# Substitutions in a minibinder against the penicillinase repressor

The target was the bacterial penicillinase repressor.

Target sequence: MQLSNSEEQLMEHLWKLEKAFMKDLLEAYPEPKPATTTVATLLKRMIDKKFVAYNEFGNSREYYPLVEKTVYFSKHVNGLISSFFNNSASQFASFFTKGTNLSASELEELRKIIDSEIQKKKK

Starting binder sequence: SEDSKYSRKELRRLYAKYARKQAKLYKKTGNIIALLFAKQLRKMSKKGIYSYAFALLARYVFKLLEN

Folding the sequences together gives this model.
Amino acid sequence: MQLSNSEEQLMEHLWKLEKAFMKDLLEAYPEPKPATTTVATLLKRMIDKKFVAYNEFGNSREYYPLVEKTVYFSKHVNGLISSFFNNSASQFASFFTKGTNLSASELEELRKIIDSEIQKKKK
Amino acid sequence: SEDSKYSRKELRRLYAKYARKQAKLYKKTGNIIALLFAKQLRKMSKKGIYSYAFALLARYVFKLLEN
């Protein structure tokens, strides 16, 4: 399940605030600010998608994220890599290295990252 | 582009935006992944090749790497 561009903007404000009432979310937007009803509609969609929950405090809702920022972007990156490169590490590597004029030292930096990840897998 | 929600003009703008952002992130942090994305975005832009899926990937990777 994915957020729209407008929903992602709102979600980023919520991740930064960690928990927020409607007033806090509106204040986090730069000028020009969206209408309250626009933000409420986005929040309803995000709640329905299980990205946001809330606690009730009288007549007010305090919203908070159900999905961490790193988890959200990591999941979508993995999905895009899977689909774009056909689950092929060699297609990934070829795509980024072929014709990009990486120096030997830049390739060495990439190799060190790969070696580090291989060692983690051996634990 | 695959299932693009963006026009070619919008994709061109996103490629330019994230090529700059990724290059700045590399200069700041030394993270080689940011350099790979910056170079590939520039390479594809020079060829006039724009993919919605790759634009999204570049944006989301940037969001992970910027912290």
């Amino acid at each position: 399940m994915q957020l729209s561009n407008s929903e992602e903007q709102l979600m980023e404000h919520l991740w930064k605030l960690e928990k927020a009432f409607m007033k806090d979310l509106l204040e986090a937007y730069p000028e020009p600010k969206p209408a309250t009803t626009t933000v409420a509609t986005l929040l309803k969609r995000m709640i329905d998608k299980k990205f946001v929950a809330y606690n009730e405090f009288g007549n007010s809702r305090e919203y908070y994220p159900l999905v961490e920022k790193t988890v959200y972007f990591s999941k979508h990156v993995n999905g895009l890599i899977s689909s774009f490169f056909n689950n092929s590490a060699s297609q990934f590597a070829s795509f980024f290295t072929k014709g990009t004029n990486l120096s030997a030292s830049e390739l060495e930096e990439l190799r060190k990252i790969i070696d580090s990840e291989i060692q983690k897998k051996k634990k | 582009s695959e299932d693009s929600k963006y026009s070619r003009k919008e994709l061109r703008r996103l490629y330019a935006k994230y090529a700059r952002k990724q290059a700045k992130l590399y200069k700041k942090t030394g993270n080689i992944i940011a350099l790979l994305f910056a170079k590939q975005l520039r390479k594809m832009s020079k060829k006039g090749i724009y993919s919605y899926a790759f634009a999204l990937l570049a944006r989301y990777v940037f969001k992970l790497l910027e912290n």

All structures and binding effects described here were predicted by computation rather than measured.

## 1. A53D and L57F

The A53D and L57F mutant scored below the starting design, which remained the baseline. In the binder's third helix, Ala53 had rested against target Phe84, which Asp53 only grazed; a short carboxylate probably suited that nonpolar surface poorly. Phe57 gained target Phe85 but lost Val77, and binder Tyr6 lost its hydrogen bond to target Asn5.

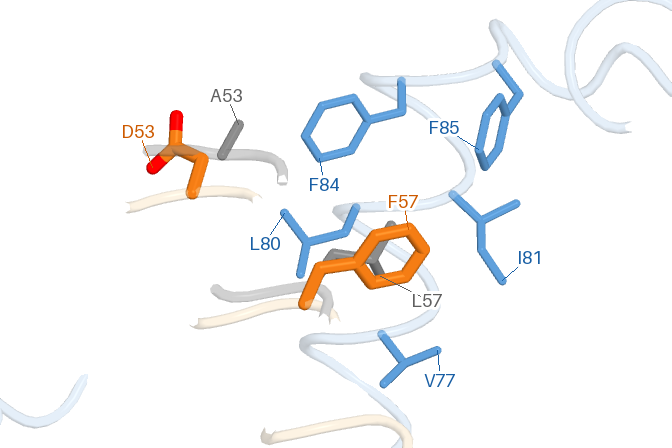
A53D and L57F near target Val77, Phe84 and Phe85, with old side chains gray, new ones orange and target residues blue. These views use one predicted model apiece and draw its polar contacts as dashes; the description keeps to bonds found in a majority of the models.

## 2. I32F and K43P

With I32F and K43P, both in the second helix, the modelled interaction got weaker. Ile32 had contacted target Glu106, Glu109 and Leu110, while Lys43 had hydrogen-bonded to the backbone of target Lys98. The mutant could not be placed reliably, but proline cannot donate that bond and may have distorted the helix.

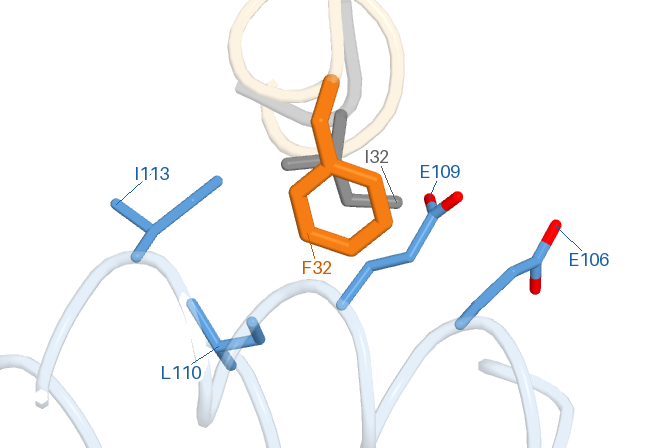
I32F beside target Glu106, Glu109, Leu110 and Ile113.

## 3. S51L and A53K

Combining S51L with A53K strengthened the modelled interaction and gave a new baseline. Loop residue Ser51 had scarcely reached target Phe84, whereas Leu51 packed against it, and Lys53 preserved alanine's contact with the same ring. Fuller nonpolar coverage of Phe84 plausibly helped. Elsewhere, binder Met44 gained target Phe95, and binder Ile32 lost target Leu110.

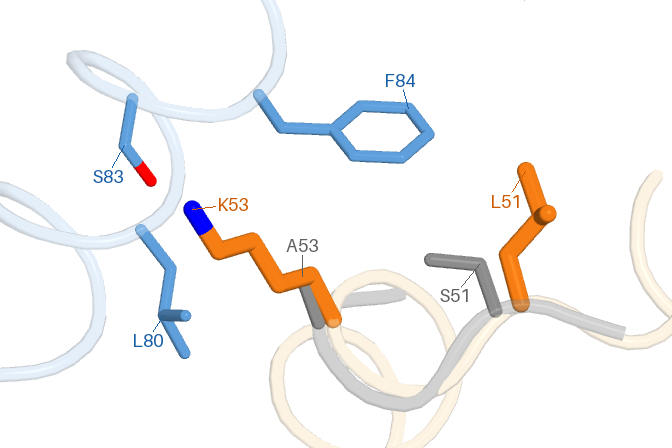
S51L and A53K near target Leu80, Ser83 and Phe84.

## 4. L51A and F54N

The mutant carrying L51A and F54N scored far below the baseline. Leu51 had covered target Phe84, and Phe54, in the third helix, had nestled among target Phe84, Phe95 and Phe96. No dependable binding geometry emerged, but both substitutions probably withdrew nonpolar surface from this aromatic cluster.

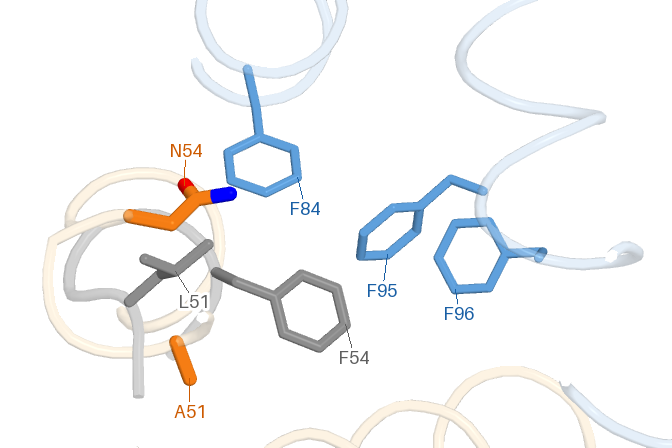
L51A and F54N laid onto the earlier design's pose, with target Phe84, Phe95 and Phe96.

## 5. F37Y and K39E

Introducing F37Y and K39E into the second helix made the modelled interaction much weaker. Phe37 had touched target Phe96. Lys39 had formed a salt bridge with target Glu106, bonded to the Asn101 backbone and lain against Leu102. Charge reversal beside Glu106 was a likely cause, although the mutant's placement was uncertain.

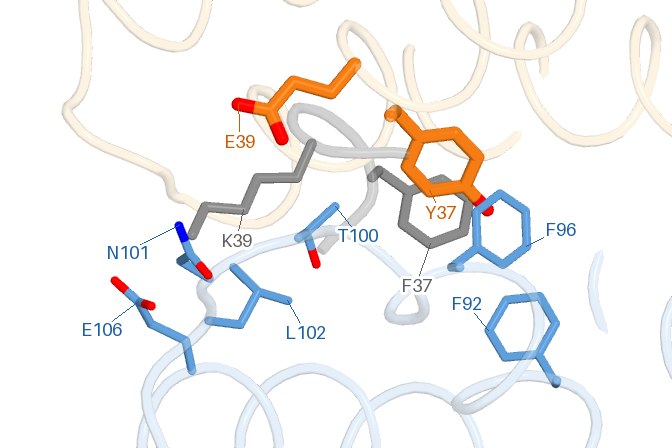
F37Y and K39E near target Phe96, Asn101, Leu102 and Glu106.

## 6. I33L and Q40E

Together, I33L and Q40E scored far below the baseline. In the second helix, Ile33 had only brushed target Leu110, while Gln40 had lain against target Phe95 and Phe96. The new contacts were unresolved, but burying a negative charge beside those rings may have been costly.

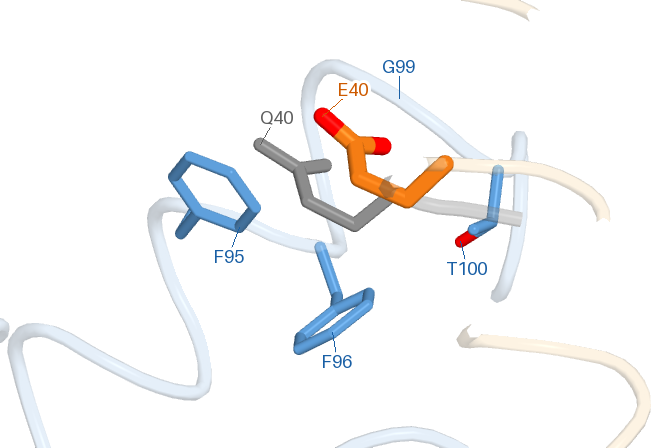
Q40E beside target Phe95, Phe96, Gly99 and Thr100.

## 7. F37M and E66N

The modelled interaction weakened with F37M and E66N. Met37 still contacted target Phe96. At the end of the third helix, Asn66 removed a like-charge pairing with target Glu12 but exchanged a salt bridge to target Lys69 for a backbone hydrogen bond. Binder Lys53 and Leu57 also lost target Phe84 and Ile81, respectively, so the losses perhaps outweighed the relief.

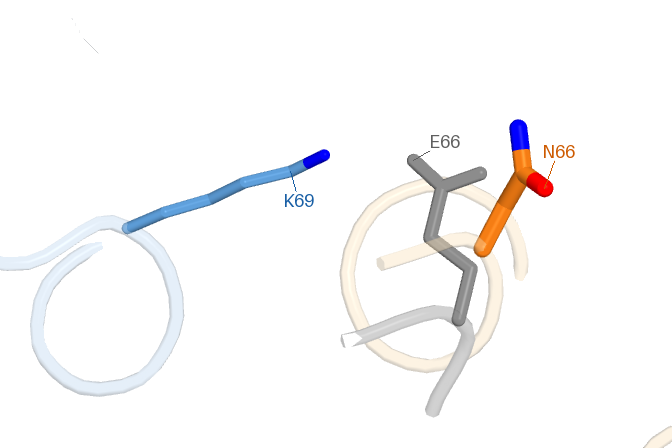
E66N beside target Lys69.

## 8. L56V and N67D

L56V with N67D scored about level with the baseline and was not carried forward. In the third helix, Val56 retained leucine's contact with target Leu80, suggesting that a smaller nonpolar group sufficed. Terminal Asp67 only skimmed target Lys69, against which Asn67 had packed, and formed no salt bridge despite its charge.

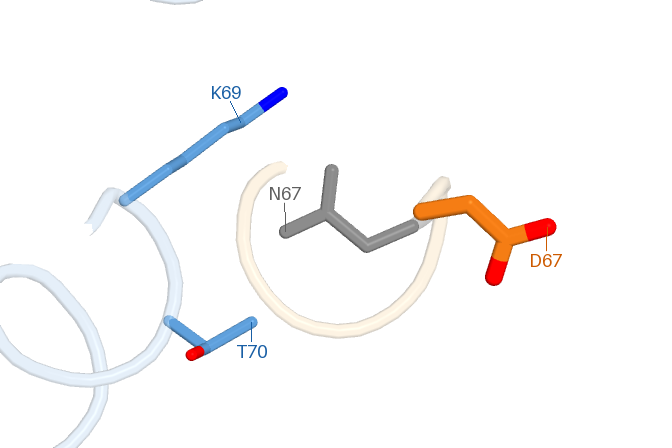
N67D near target Lys69 and Thr70.

## 9. L36W and E66D

A much weaker modelled interaction followed L36W and E66D. Leu36, in the second helix, had fitted among target Phe96, Leu102 and Leu110, where tryptophan was possibly too bulky. The shorter Asp66 might also have strained the salt bridge to target Lys69. The predicted complex was too uncertain to check either idea.

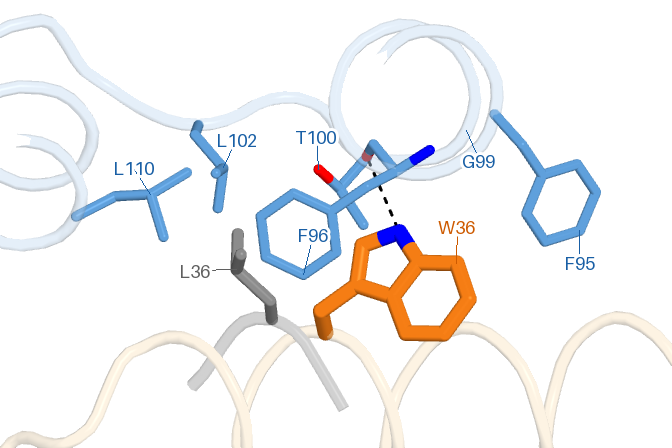
L36W among target Phe96, Leu102 and Leu110.

## 10. K53E and F54W

The K53E and F54W mutant scored far below the baseline. It had no trustworthy placement, leaving only the old contacts as clues. Glu53 would have brought a carboxylate next to target Phe84, as Asp53 had, and Trp54 may have overfilled the space among target Phe84, Phe95 and Phe96.

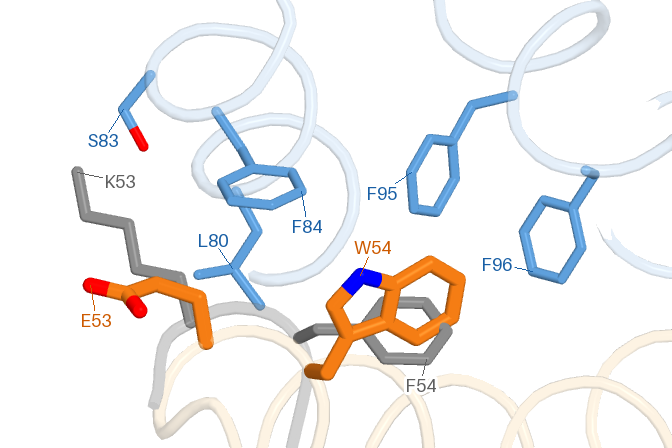
K53E and F54W near target Phe84, Phe95 and Phe96.

## 11. R59Y and V61T

R59Y and V61T, both in the third helix, scored above the baseline and were kept. Tyr59 replaced arginine's salt bridge to target Glu8 with a hydrogen bond and added packing against target Phe73, plausibly offsetting Thr61's looser contact with target Val77. Binder Leu57 also gained target Phe85, while binder Lys63 lost packing on target Glu12 and approached the target's like-charged Lys69.

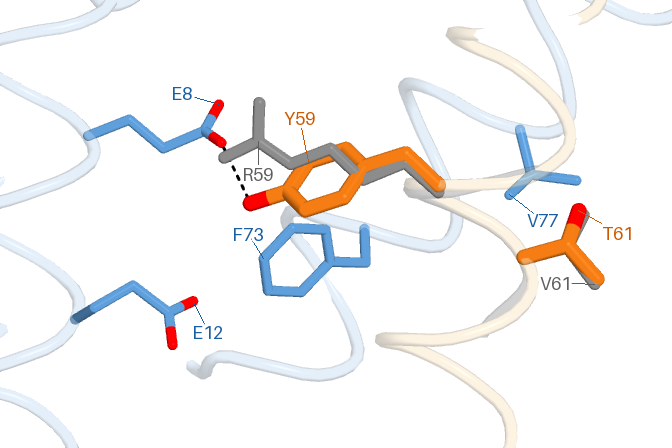
R59Y and V61T near target Glu8, Glu12, Phe73 and Val77.

## 12. L57F and L64I

With L57F and L64I, the modelled interaction became far weaker. Phe57 added target Phe96 to leucine's contacts, while Ile64, further along the third helix, kept target Phe73 but traded Thr70 and Ser74 for Val77. Binder Asn67 gained a hydrogen bond to target Lys69. However, binder Lys53, Leu56 and Tyr60 lost packing on target Phe84, packing on Leu80 and a hydrogen bond to Glu8, respectively, suggesting that the helix sat less well.

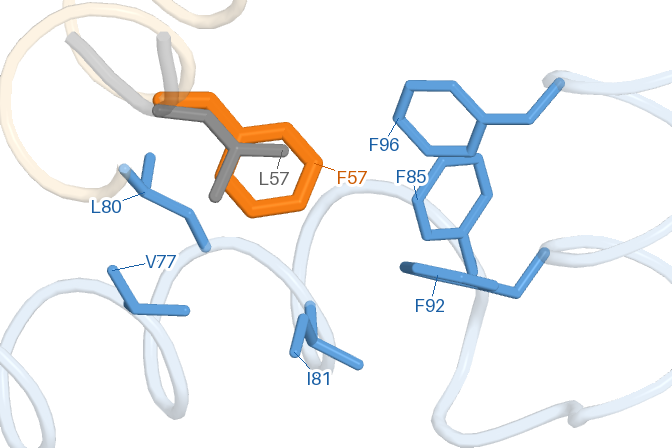
L57F among target Val77, Leu80, Ile81, Phe85 and Phe96.

## 13. Q22H and F37Y

The mutant with Q22H and F37Y scored above the baseline and replaced it. Position 22, in the first helix, had no persistent target contact before or after, and Tyr37 met target Phe96 as phenylalanine had. These contacts did not explain the gain, but the result pointed to K39E as the likelier problem in mutant 5.

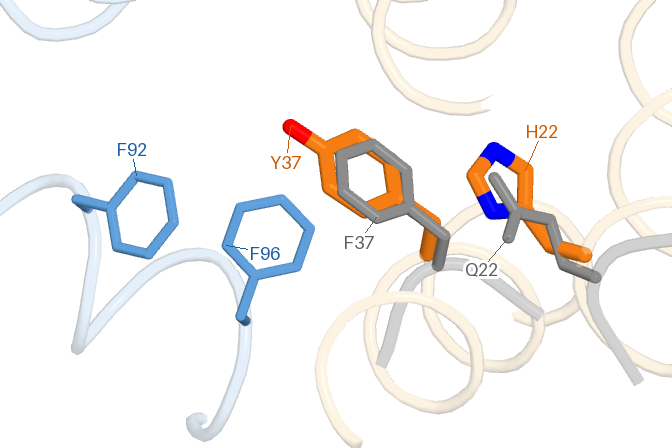
The Q22H and F37Y substitutions, with target Phe92 and Phe96.

## 14. I33V and E66H

I33V and E66H left the modelled interaction essentially unchanged, so the baseline stayed. Ile33 and Glu66 had only grazed target Leu110 and Lys69, respectively, and neither replacement made lasting contact, consistent with peripheral roles. Binder Lys63 regained packing on target Glu12, while binder Asn67 lost its packing on Lys69.

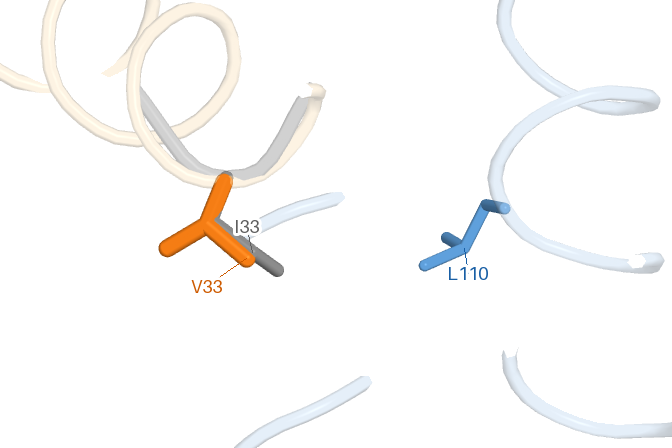
I33V near target Leu110.

## 15. I32K and L35K

Pairing I32K with L35K gave a mutant that scored far below the baseline. In the second helix, Ile32 had lain against target Glu106, Glu109 and Ile113, and Leu35 against Glu106. Despite those nearby acids, Lys32 merely brushed Glu109 and Lys35 found no stable partner. Binder Lys39 also lost its contacts with target Asn101, Leu102 and Glu106. Nonpolar packing apparently mattered more here than added positive charge.

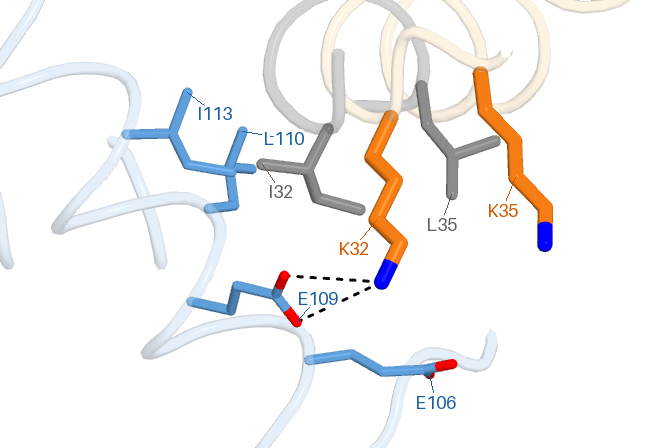
I32K and L35K near target Glu106, Glu109 and Ile113.

## 16. Q40H and F54K

The modelled interaction got much weaker with Q40H and F54K. Gln40 had packed against target Phe95 and Phe96 and bonded to the Phe95 backbone, an arrangement histidine might not reproduce. Lys54 would have put a charge into the target's aromatic cluster. Without a reliable model of the complex, both explanations remained tentative.

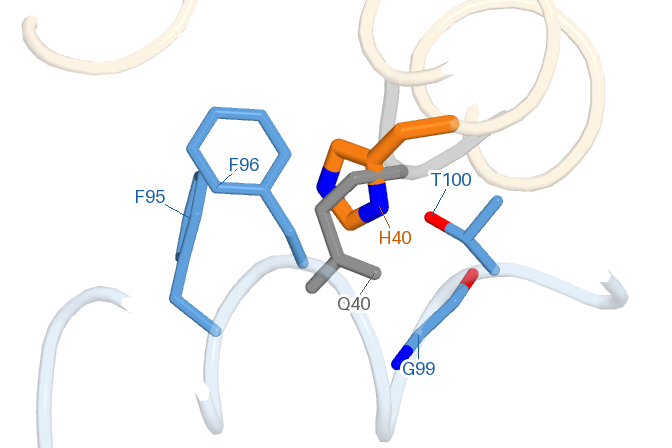
Q40H beside target Phe95, Phe96, Gly99 and Thr100.

## The final design and what the predictions favored

Mutant 13 was the best overall, carrying Q22H, F37Y, S51L, A53K, R59Y and V61T. It scored far above the starting design, and its interface was predicted with confidence.

Final binder sequence: SEDSKYSRKELRRLYAKYARKHAKLYKKTGNIIALLYAKQLRKMSKKGIYLYKFALLAYYTFKLLEN

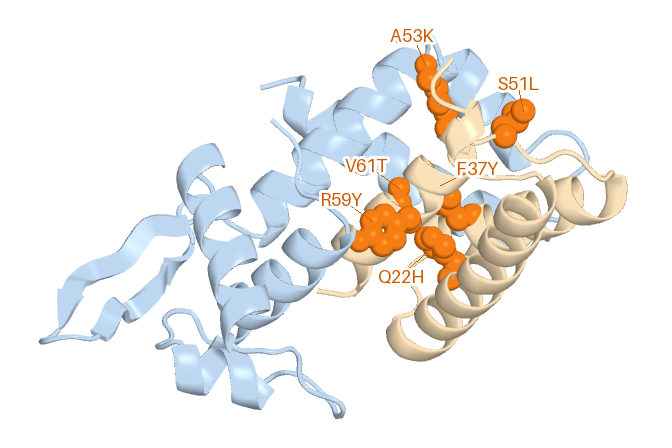
The final complex, with the target pale blue, the binder pale orange and side chains that differ from the start as orange spheres.

The predictions favored a binder that covered the target's nonpolar surface with two helices. Binder Leu36, Tyr37, Met44, Leu51, Lys53 and Phe54 surrounded target Phe84, Phe95 and Phe96. Binder Leu56, Leu57, Tyr60 and Leu64 followed the target helix bearing Phe73, Val77 and Leu80. Nonpolar side chains were preferred at binder positions 32 and 35, even beside target glutamates.

Around this core, the favored polar groups were a positive Lys39 near target Glu106, a neutral Gln40 and a Lys43 bonding to the target backbone, tyrosines at 59 and 60 bonding to target Glu8, and Lys63 pairing with target Glu12.

Because substitutions came in pairs, individual effects remained inferences. With that limit, the predictions argued against acids at binder positions 39, 40 and 53, polar residues at 54, larger rings at 36, 54 and 57, lysines at 32 and 35, and proline at 43.